# Editing a nanobody against a methyltransferase-related protein

The target is a methylated-DNA-protein-cysteine methyltransferase related protein from an unclassified Pseudoxanthomonas.

Target sequence: MAQDLSTPESRAQAILSAIRAVPAGQVAGYGEIARRAGLPGRARLVAQVLRKYGAPDLPWYRILLSSGQIAFPEGSKGYREQSQRLRAEGVKVVKGKVIGQKAAPSVDEQIWGPG

Starting nanobody: QVQLVESGGGLVQAGGSLRLSCAASGNTFGLRVYGWYRQTPGSQRELVATIDLDDDDDAGNTNYVDSVKGRFTISGDNAKNTVYLQMSSLKPEDTAVYYCNLKLLLLGFYPDYDYWGQGTQVTVSS

The predicted pose of the binder on its target:
């Protein structure tokens, strides 16, 4: 289907679809989700969409900072739950950072999206 | 880890002005609401002003407590990751330790996450 990104609702749906598309055992950065949604440079919009439309059945916990780091403060409930869920999917998390994992790399950047 | 460093406090005569700065370092990605709070000995911290640096709605990204409206202005510089409080027409009752706060807003079903600076003393002499 052709993407229609002309409305806030269509942009939110594209972002949510990109988030849902991250498979179990994999992770993606906020900037990479924005790029996959057809909205390059819109990492903060991904955060807005997660805040407004995030739900327990969305794999929000697979979304990381571009460094591979969990965005929640160390010791918080969000930090602990995200770590736990990632580990349950076989993702190695050490001090809030995912290690040994390859994000779906951008050919252009060879790194996680803009941080 | 996020660290907030306040500066710009000091002693000033009533009617004078000061500009407080708060520089944030570390990872501040997310939806960010900065605030200035103040506290006198024996009292709870009270909100002075907030600014939402990530608000797409131009109409309402700042908020002030009534006692400082028209005298204080909060502003931000995203490039420097810094917020300011311009204080004018200072009164002795503005004497307090002023704290910078950063509230990170990540997911709506979790509590907001607060970072605090160490505080900077503002003393207004009559």
């Amino acid at each position: 289907m052709a993407q229609d990104l002309s409305t806030p609702e269509s942009r939110a749906q594209a972002i949510l679809s990109a988030i849902r598309a991250v498979p179990a055992g994999q992770v993606a950065g906020y900037g990479e989700i924005a790029r996959r949604a057809g909205l390059p440079g819109r990492a903060r919009l991904v955060a807005q969409v997660l805040r407004k439309y995030g739900a327990p059945d969305l794999p929000w916990y697979r979304i990381l900072l571009s460094s591979g780091q969990i965005a929640f403060p160390e010791g918080s409930k969000g930090y602990r739950e995200q770590s736990q869920r990632l580990r349950a999917e076989g993702v190695k998390v050490v001090k809030g950072k995912v290690i040994g994992q390859k994000a779906a790399p951008s050919v252009d950047e060879q790194i996680w999206g803009p941080g | 880890q996020v660290q907030l460093v306040e500066s710009g406090g000091g002693l000033v005569q009533a009617g004078g002005s000061l500009r407080l700065s708060c520089a944030a370092s570390g990872n501040t990605f997310g939806l960010r609401v900065y605030g200035w709070y103040r506290q006198t000995p024996g009292s709870q911290r009270e909100l002075v002003a907030t600014i939402d640096l990530d608000d797409d709605d131009d109409a309402g990204n700042t908020n002030y407590v009534d006692s400082v409206k028209g005298r204080f202005t909060i502003s931000g510089d995203n490039a420097k990751n810094t917020v300011y409080l311009q204080m004018s027409s200072l009164k002795p009752e503005d004497t307090a330790v002023y704290y910078c706060n950063l509230k990170l807003l990540l997911l709506g079903f979790y509590p907001d996450y607060d970072y605090w600076g160490q505080g900077t003393q503002v003393t207004v002499s009559s």

At one end of the site, a target helix and adjoining loop display Arg42, Arg44, Gln48 and Arg51. Alongside lies a more hydrophobic surface around target Trp60, Leu65, Phe72 and Pro73. The nanobody's CDR1 and CDR2 loops face the helix, while CDR3 reaches from target Arg51 across Trp60 and Phe72. Numbering is sequential along each chain and follows no antibody scheme.

All structures and binding effects here are model predictions, and experiments might show something different.

## Trial 1: G108V and Y110M

Together, the CDR3 edits G108V and Y110M outperform the start in silico and become the working design. Met110 gives up tyrosine's hydrogen bond to target Glu81 but still rests against target Trp60, Phe72, Lys77, Gly78 and Glu81, suggesting that this bond is dispensable. Val108 only grazes the target, while binder Thr28 gains hydrogen bonds to target Arg44. Neither edit can be credited alone.

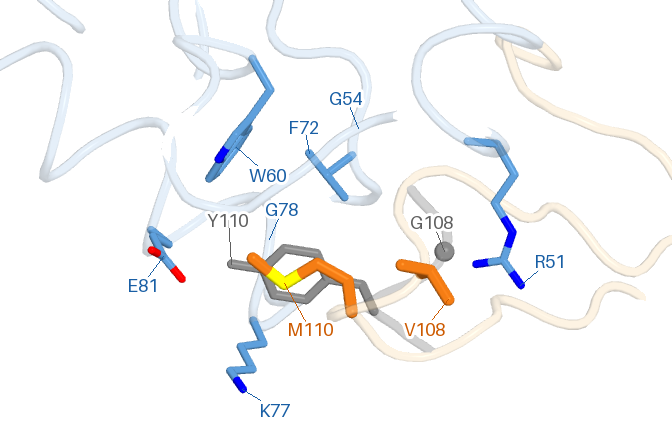
G108V and Y110M near target Arg51, Trp60, Phe72 and Glu81, with old side chains gray, new ones orange and target residues blue. The close-ups each come from a single predicted structure, whose polar contacts are dashed; the discussion ignores those that don't recur across predictions.

## Trial 2: L106V and F109M

Combining L106V with F109M is computed to be strongly unfavorable. In the working design, Leu106 lies against target Phe72, and Phe109 covers target Ala55, Pro56 and Trp60. The edited nanobody cannot be placed reliably, so there are no new contacts to explain the loss.

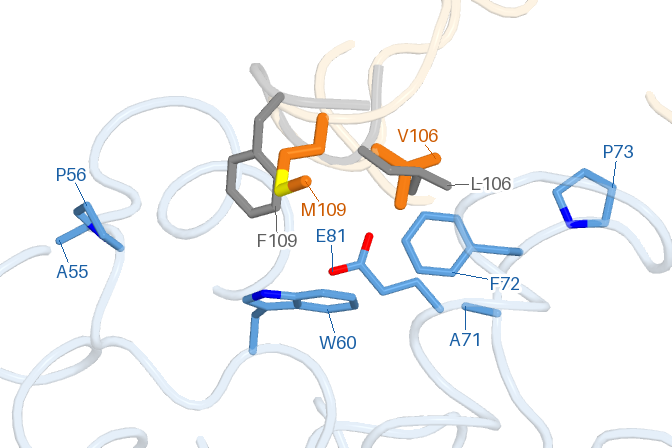
L106V and F109M near target Ala55, Pro56, Trp60 and Phe72.

## Trial 3: L31N and F109Y

With L31N and F109Y, the nanobody is expected to be a weaker binder. Asn31 in CDR1 keeps leucine's contacts with target Gln48 and Arg51, and Tyr109 adds a hydrogen bond to target Trp60. Elsewhere, binder Thr28 and Asp55 lose hydrogen bonds. Those losses, or the cost of burying more polar side chains, may outweigh the gain.

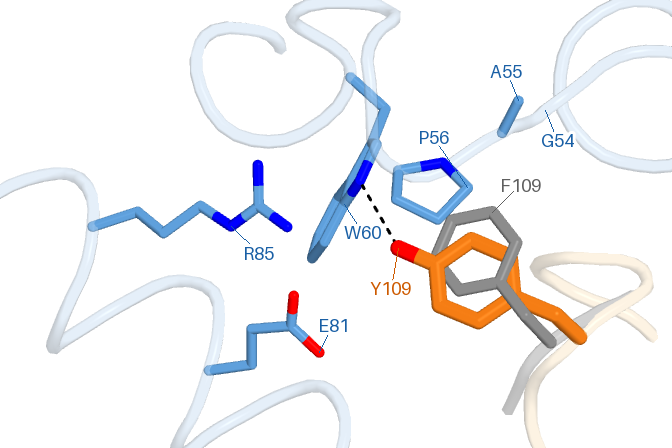
F109Y beside target Gly54, Ala55, Pro56 and Trp60.

## Trial 4: L106G

L106G underperforms in silico by a wide margin. Glycine removes the side chain that meets target Phe72 and allows CDR3 more backbone freedom. Either change could matter in this sequence context, but no dependable binding geometry emerges to settle the question.

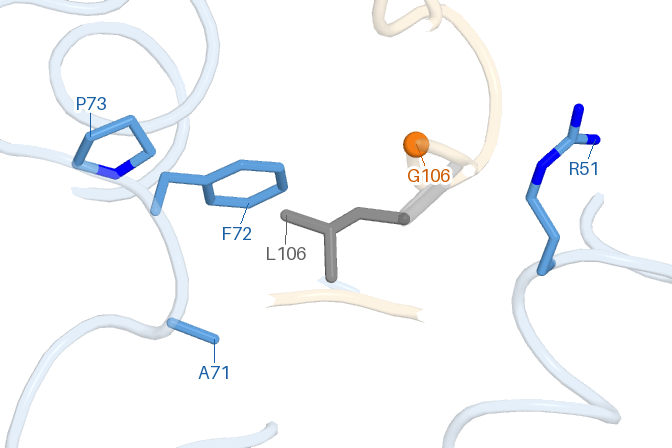
L106G near target Arg51, Ala71, Phe72 and Pro73.

## Trial 5: G30L and M110F

The pair G30L and M110F is computed to be favorable and is carried forward. Where binder Gly30 only brushes target Ala47, leucine reaches target Tyr30, Ala43, Arg44 and Ala47. Phe110 keeps methionine's neighbors and sets a ring beside target Trp60 and Phe72. The nanobody shifts, bringing its Phe29 onto target Ala71, Phe72 and Pro73. Greater hydrophobic burial is a plausible cause, though each edit's share is unknown.

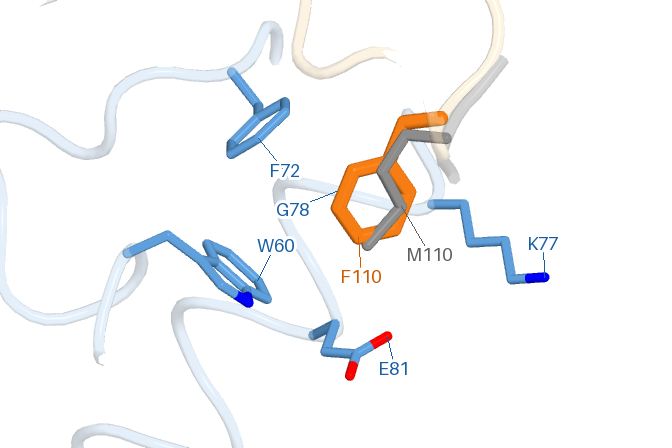
M110F among target Trp60, Phe72, Lys77, Gly78 and Glu81.

## Trial 6: D54R

The CDR2 charge reversal D54R is expected to give a stronger binder and joins the working design. Asp54 makes only glancing contact with target Arg44 and Gln48, whereas Arg54 lies along Gln48 and forms a backbone hydrogen bond to it. Binder Asp55 and Asp56 also gain hydrogen bonds to the helix. Better seating of the loop apparently offsets placing a positive charge near target Arg51.

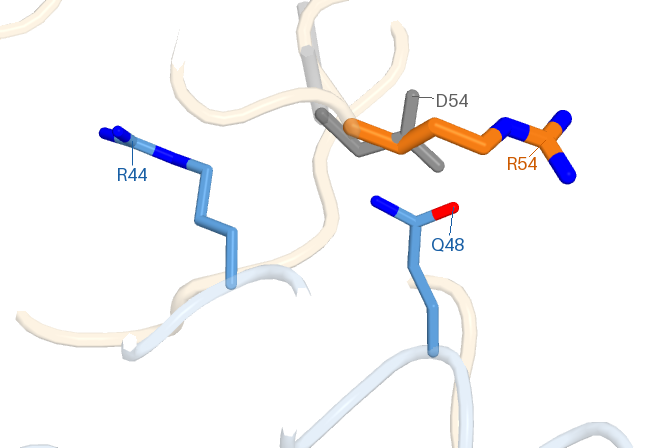
D54R beside target Arg44 and Gln48.

## Trial 7: R54E

R54E underperforms in silico, so arginine stays. Like the earlier aspartate, Glu54 scarcely engages target Arg44 and Gln48, and binder Asp55 loses its hydrogen bond to Gln48. Both acids fare worse than arginine, suggesting that local fit matters more here than complementing the helix's charge.

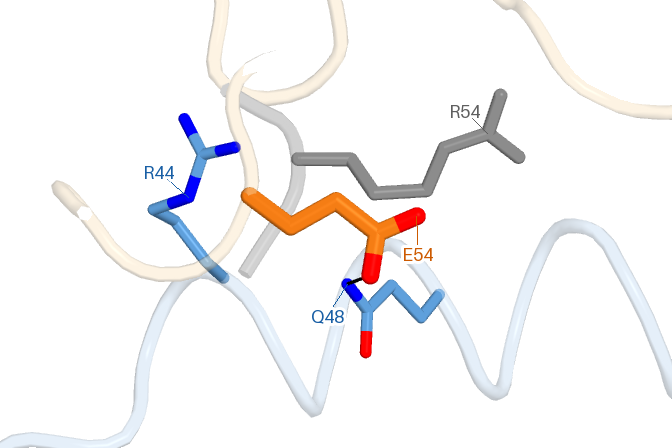
R54E beside target Arg44 and Gln48.

## Trial 8: D56L

D56L is computed to be unfavorable. Binder Asp56 forms a salt bridge with target Arg42 and hydrogen bonds to the backbone of target Arg44 and Leu45. A carboxylate suits the beginning of a helix, where backbone amides need partners. Leucine can supply neither interaction and finds no lasting contact.

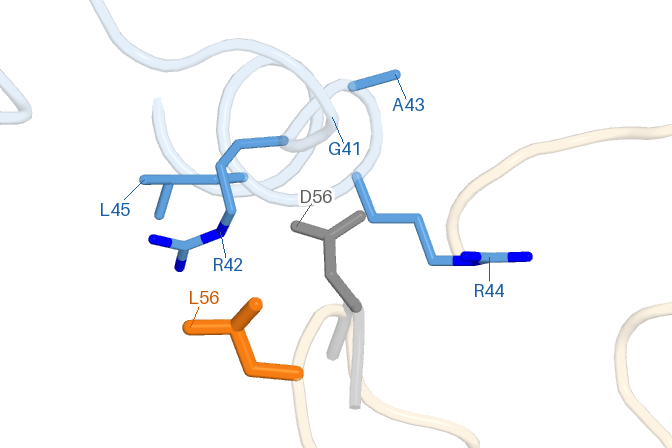
D56L near target Arg42, Ala43, Arg44 and Leu45.

## Trial 9: F109L

The F109L variant is expected to be a weaker binder. Phe109 sits against target Gly54, Ala55 and Trp60, while leucine merely skims them. Hydrophobicity alone seems insufficient, and this patch probably needs the reach and flat face of a ring.

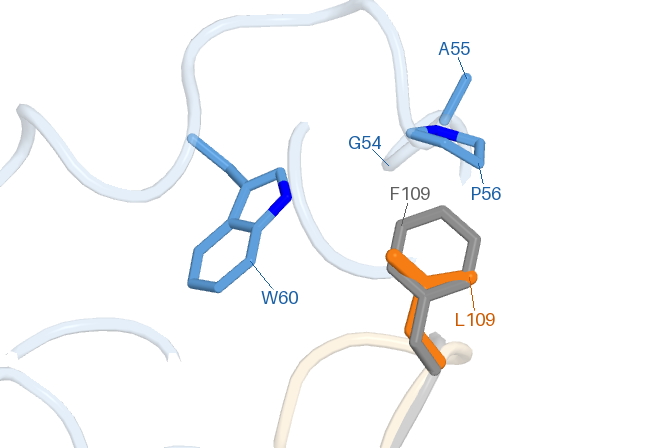
F109L beside target Gly54, Ala55, Pro56 and Trp60.

## Trial 10: Y113E

Y113E outperforms the working design in silico and is kept. Tyr113 in CDR3 leans on target Pro73 and Ser76, which glutamate hardly reaches. Other contacts rearrange: binder Val2 meets target Pro73, and binder Phe29 trades target Leu65 for Ala47. These changes do not clearly explain the improvement.

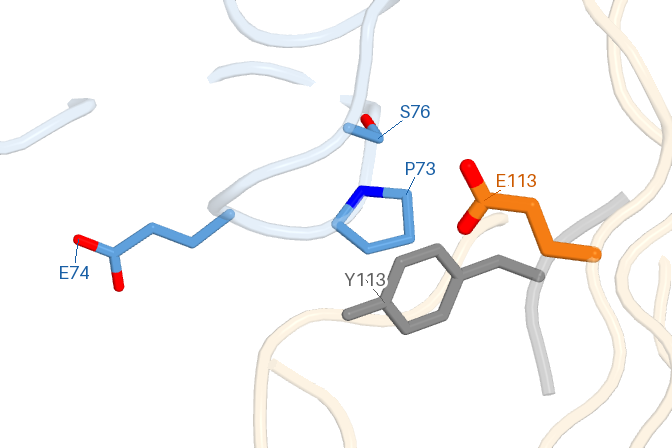
Y113E near target Pro73, Glu74 and Ser76.

## Trial 11: L106G

Applied to the current working design, L106G is computed to be favorable and is retained. Gly106 loses leucine's contact with target Phe72 but preserves the backbone hydrogen bond to target Arg51. Binder Phe29 regains target Leu65 and Pro73, and binder Asn27 meets target Gln69.

The same edit is strongly unfavorable in trial 4, before the changes at binder positions 30, 54, 110 and 113. Those changes may support the interface well enough for CDR3 to benefit from glycine's freedom.

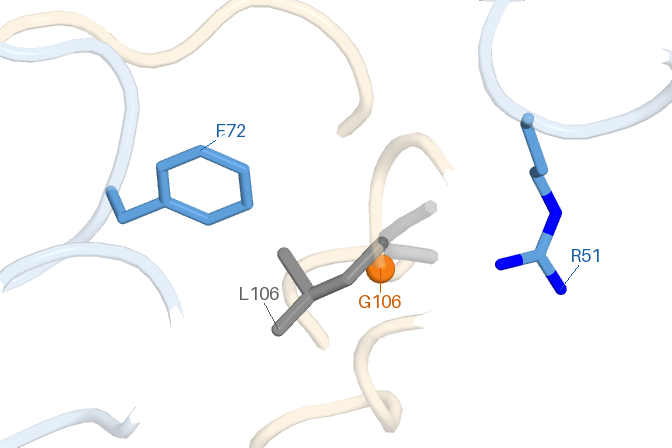
L106G beside target Arg51 and Phe72.

## Trial 12: L30Q and D58E

A design carrying L30Q and D58E underperforms in silico. Gln30 keeps contact with target Tyr30 and Ala47 and adds a backbone hydrogen bond to target Arg44, but loses target Leu65. In CDR2, Glu58 fails to maintain aspartate's salt bridge with target Arg44 despite its identical charge. Either loss could be responsible.

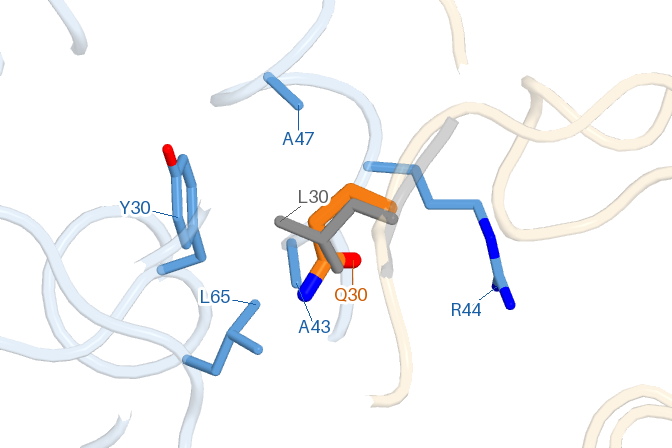
L30Q among target Tyr30, Arg44, Ala47 and Leu65.

## Trial 13: V108L

V108L is expected to yield a weaker binder. Both residues form a main-chain hydrogen bond with target Leu50 and touch target Gly54 and Trp60. Leucine adds packing against Leu50, but binder Phe109 loses target Ala55. The larger side chain may nudge its neighbor out of place.

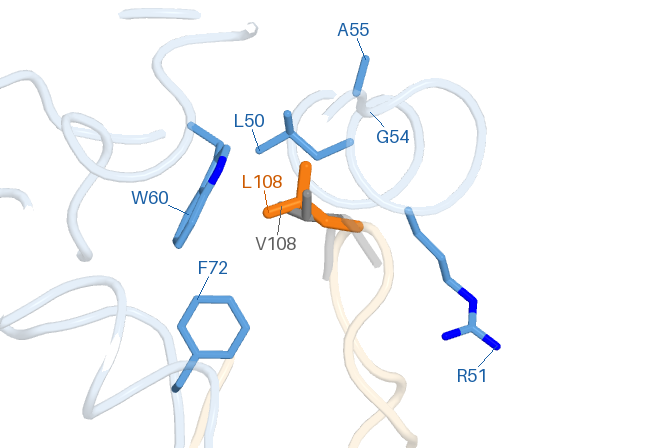
V108L near target Leu50, Gly54, Ala55 and Trp60.

## Trial 14: L30V

Shortening a CDR1 side chain through L30V is computed to be unfavorable. Leu30 spans target Tyr30, Ala47 and Leu65, whereas valine holds no consistent contact. Binder Phe29 also loses target Ala71 and Phe72, so leucine's reach probably helps position the loop.

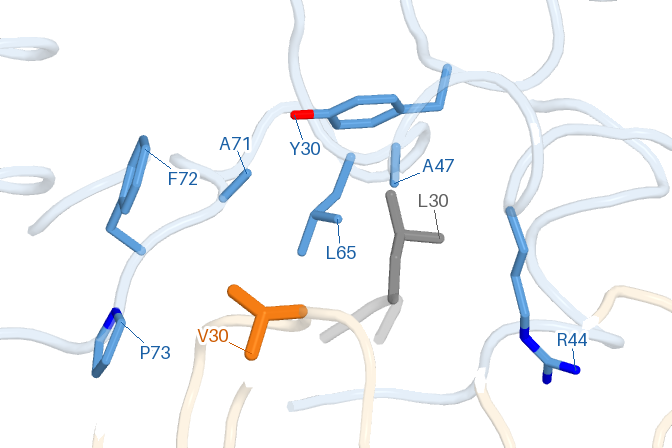
L30V near target Tyr30, Ala47, Leu65 and Phe72.

## Trial 15: D56G and L105K

With D56G and L105K, the nanobody is expected to be a much weaker binder. Gly56 forfeits the salt bridge to target Arg42 and the hydrogen bonds to the helix backbone, and binder Arg54 lets go of target Gln48. Lys105 still lies against target Arg51, as leucine does, but brings a like charge. Lost anchoring and added repulsion may both contribute.

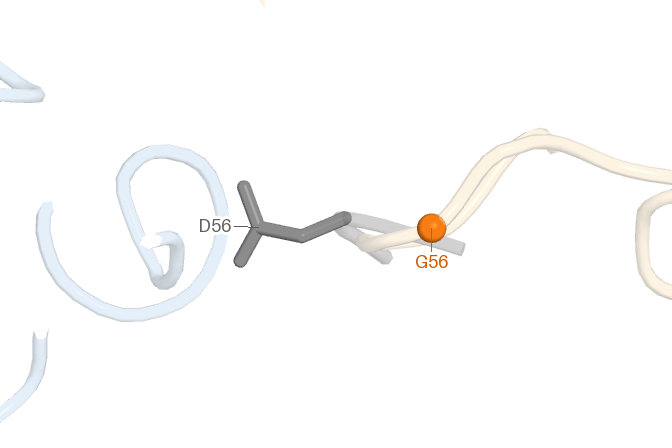
D56G with the old binder laid onto the new pose and no target residue close enough to draw.

## Trial 16: F29Y

F29Y underperforms in silico. The ring stays on target Ala71, Phe72 and Pro73 but leaves target Leu65, while binder Asp55 and Asp58 lose polar links to target Arg44. Accommodating a hydroxyl on this nonpolar surface may disturb the wider fit.

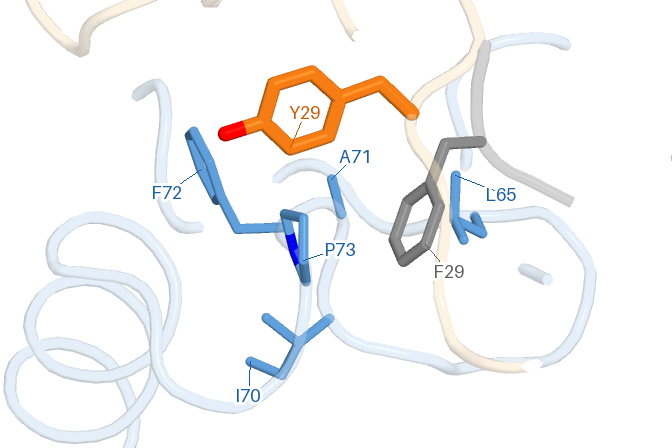
F29Y beside target Leu65, Ala71, Phe72 and Pro73.

## Trial 17: N27I and F110Y

The combination of N27I and F110Y is computed to be unfavorable. Ile27 loses asparagine's contact with target Gln69, and binder Phe29 slips off target Leu65. Tyr110 hydrogen bonds to target Glu81 in place of phenylalanine's packing there. The restored bond does not rescue the pair, although neither edit can be blamed alone.

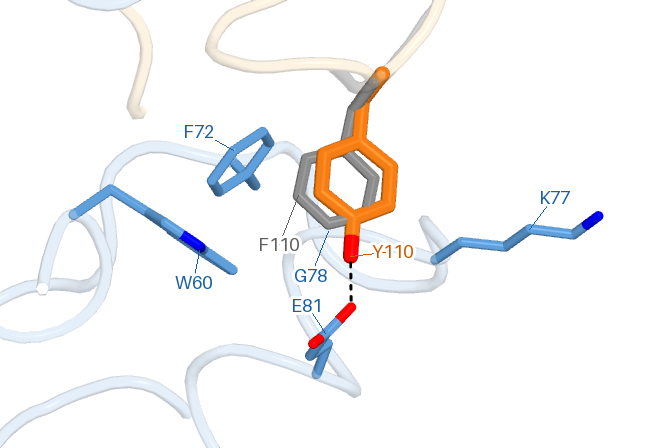
F110Y among target Trp60, Phe72, Lys77, Gly78 and Glu81.

## The final design

The best design is the working design from trial 11, which differs from the start by G30L, D54R, L106G, G108V, Y110F and Y113E. It far outperforms the start in silico, and its interface is predicted with confidence.

Final sequence: QVQLVESGGGLVQAGGSLRLSCAASGNTFLLRVYGWYRQTPGSQRELVATIDLRDDDDAGNTNYVDSVKGRFTISGDNAKNTVYLQMSSLKPEDTAVYYCNLKLLGLVFFPDEDYWGQGTQVTVSS

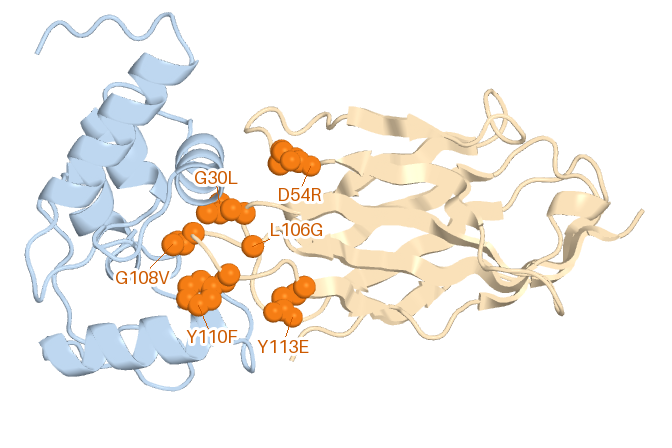
The final complex, with the target pale blue, the binder pale orange and side chains that differ from the start as orange spheres.

## What this target wants from a binder

On the nonpolar surface, the predictions favor closely fitted hydrophobic side chains. In CDR1, these are Phe29 against target Leu65, Phe72 and Pro73, and Leu30 against target Tyr30 and Ala47. In CDR3, a compact Val108 and the rings of Phe109 and Phe110 gather around target Trp60, although position 110 is never edited alone.

Along the basic helix, the predictions favor precisely placed polar groups: binder Asp56 at the helix's beginning and binder Arg54 against target Gln48. Binder Asp58 and Asp112 form salt bridges with target Arg44 and Arg51, respectively, and an uncharged Leu105 on the binder also rests against Arg51.

In the binder, the predictions disfavor acids at 54, losing the carboxylate at 56, valine at 30, leucine at 108 or 109, and tyrosine at 29. They prefer glutamate to tyrosine at 113 for no clear structural reason. Glycine at 106 is favored only in the later background, so a rejected edit can merit another trial once its surroundings have changed.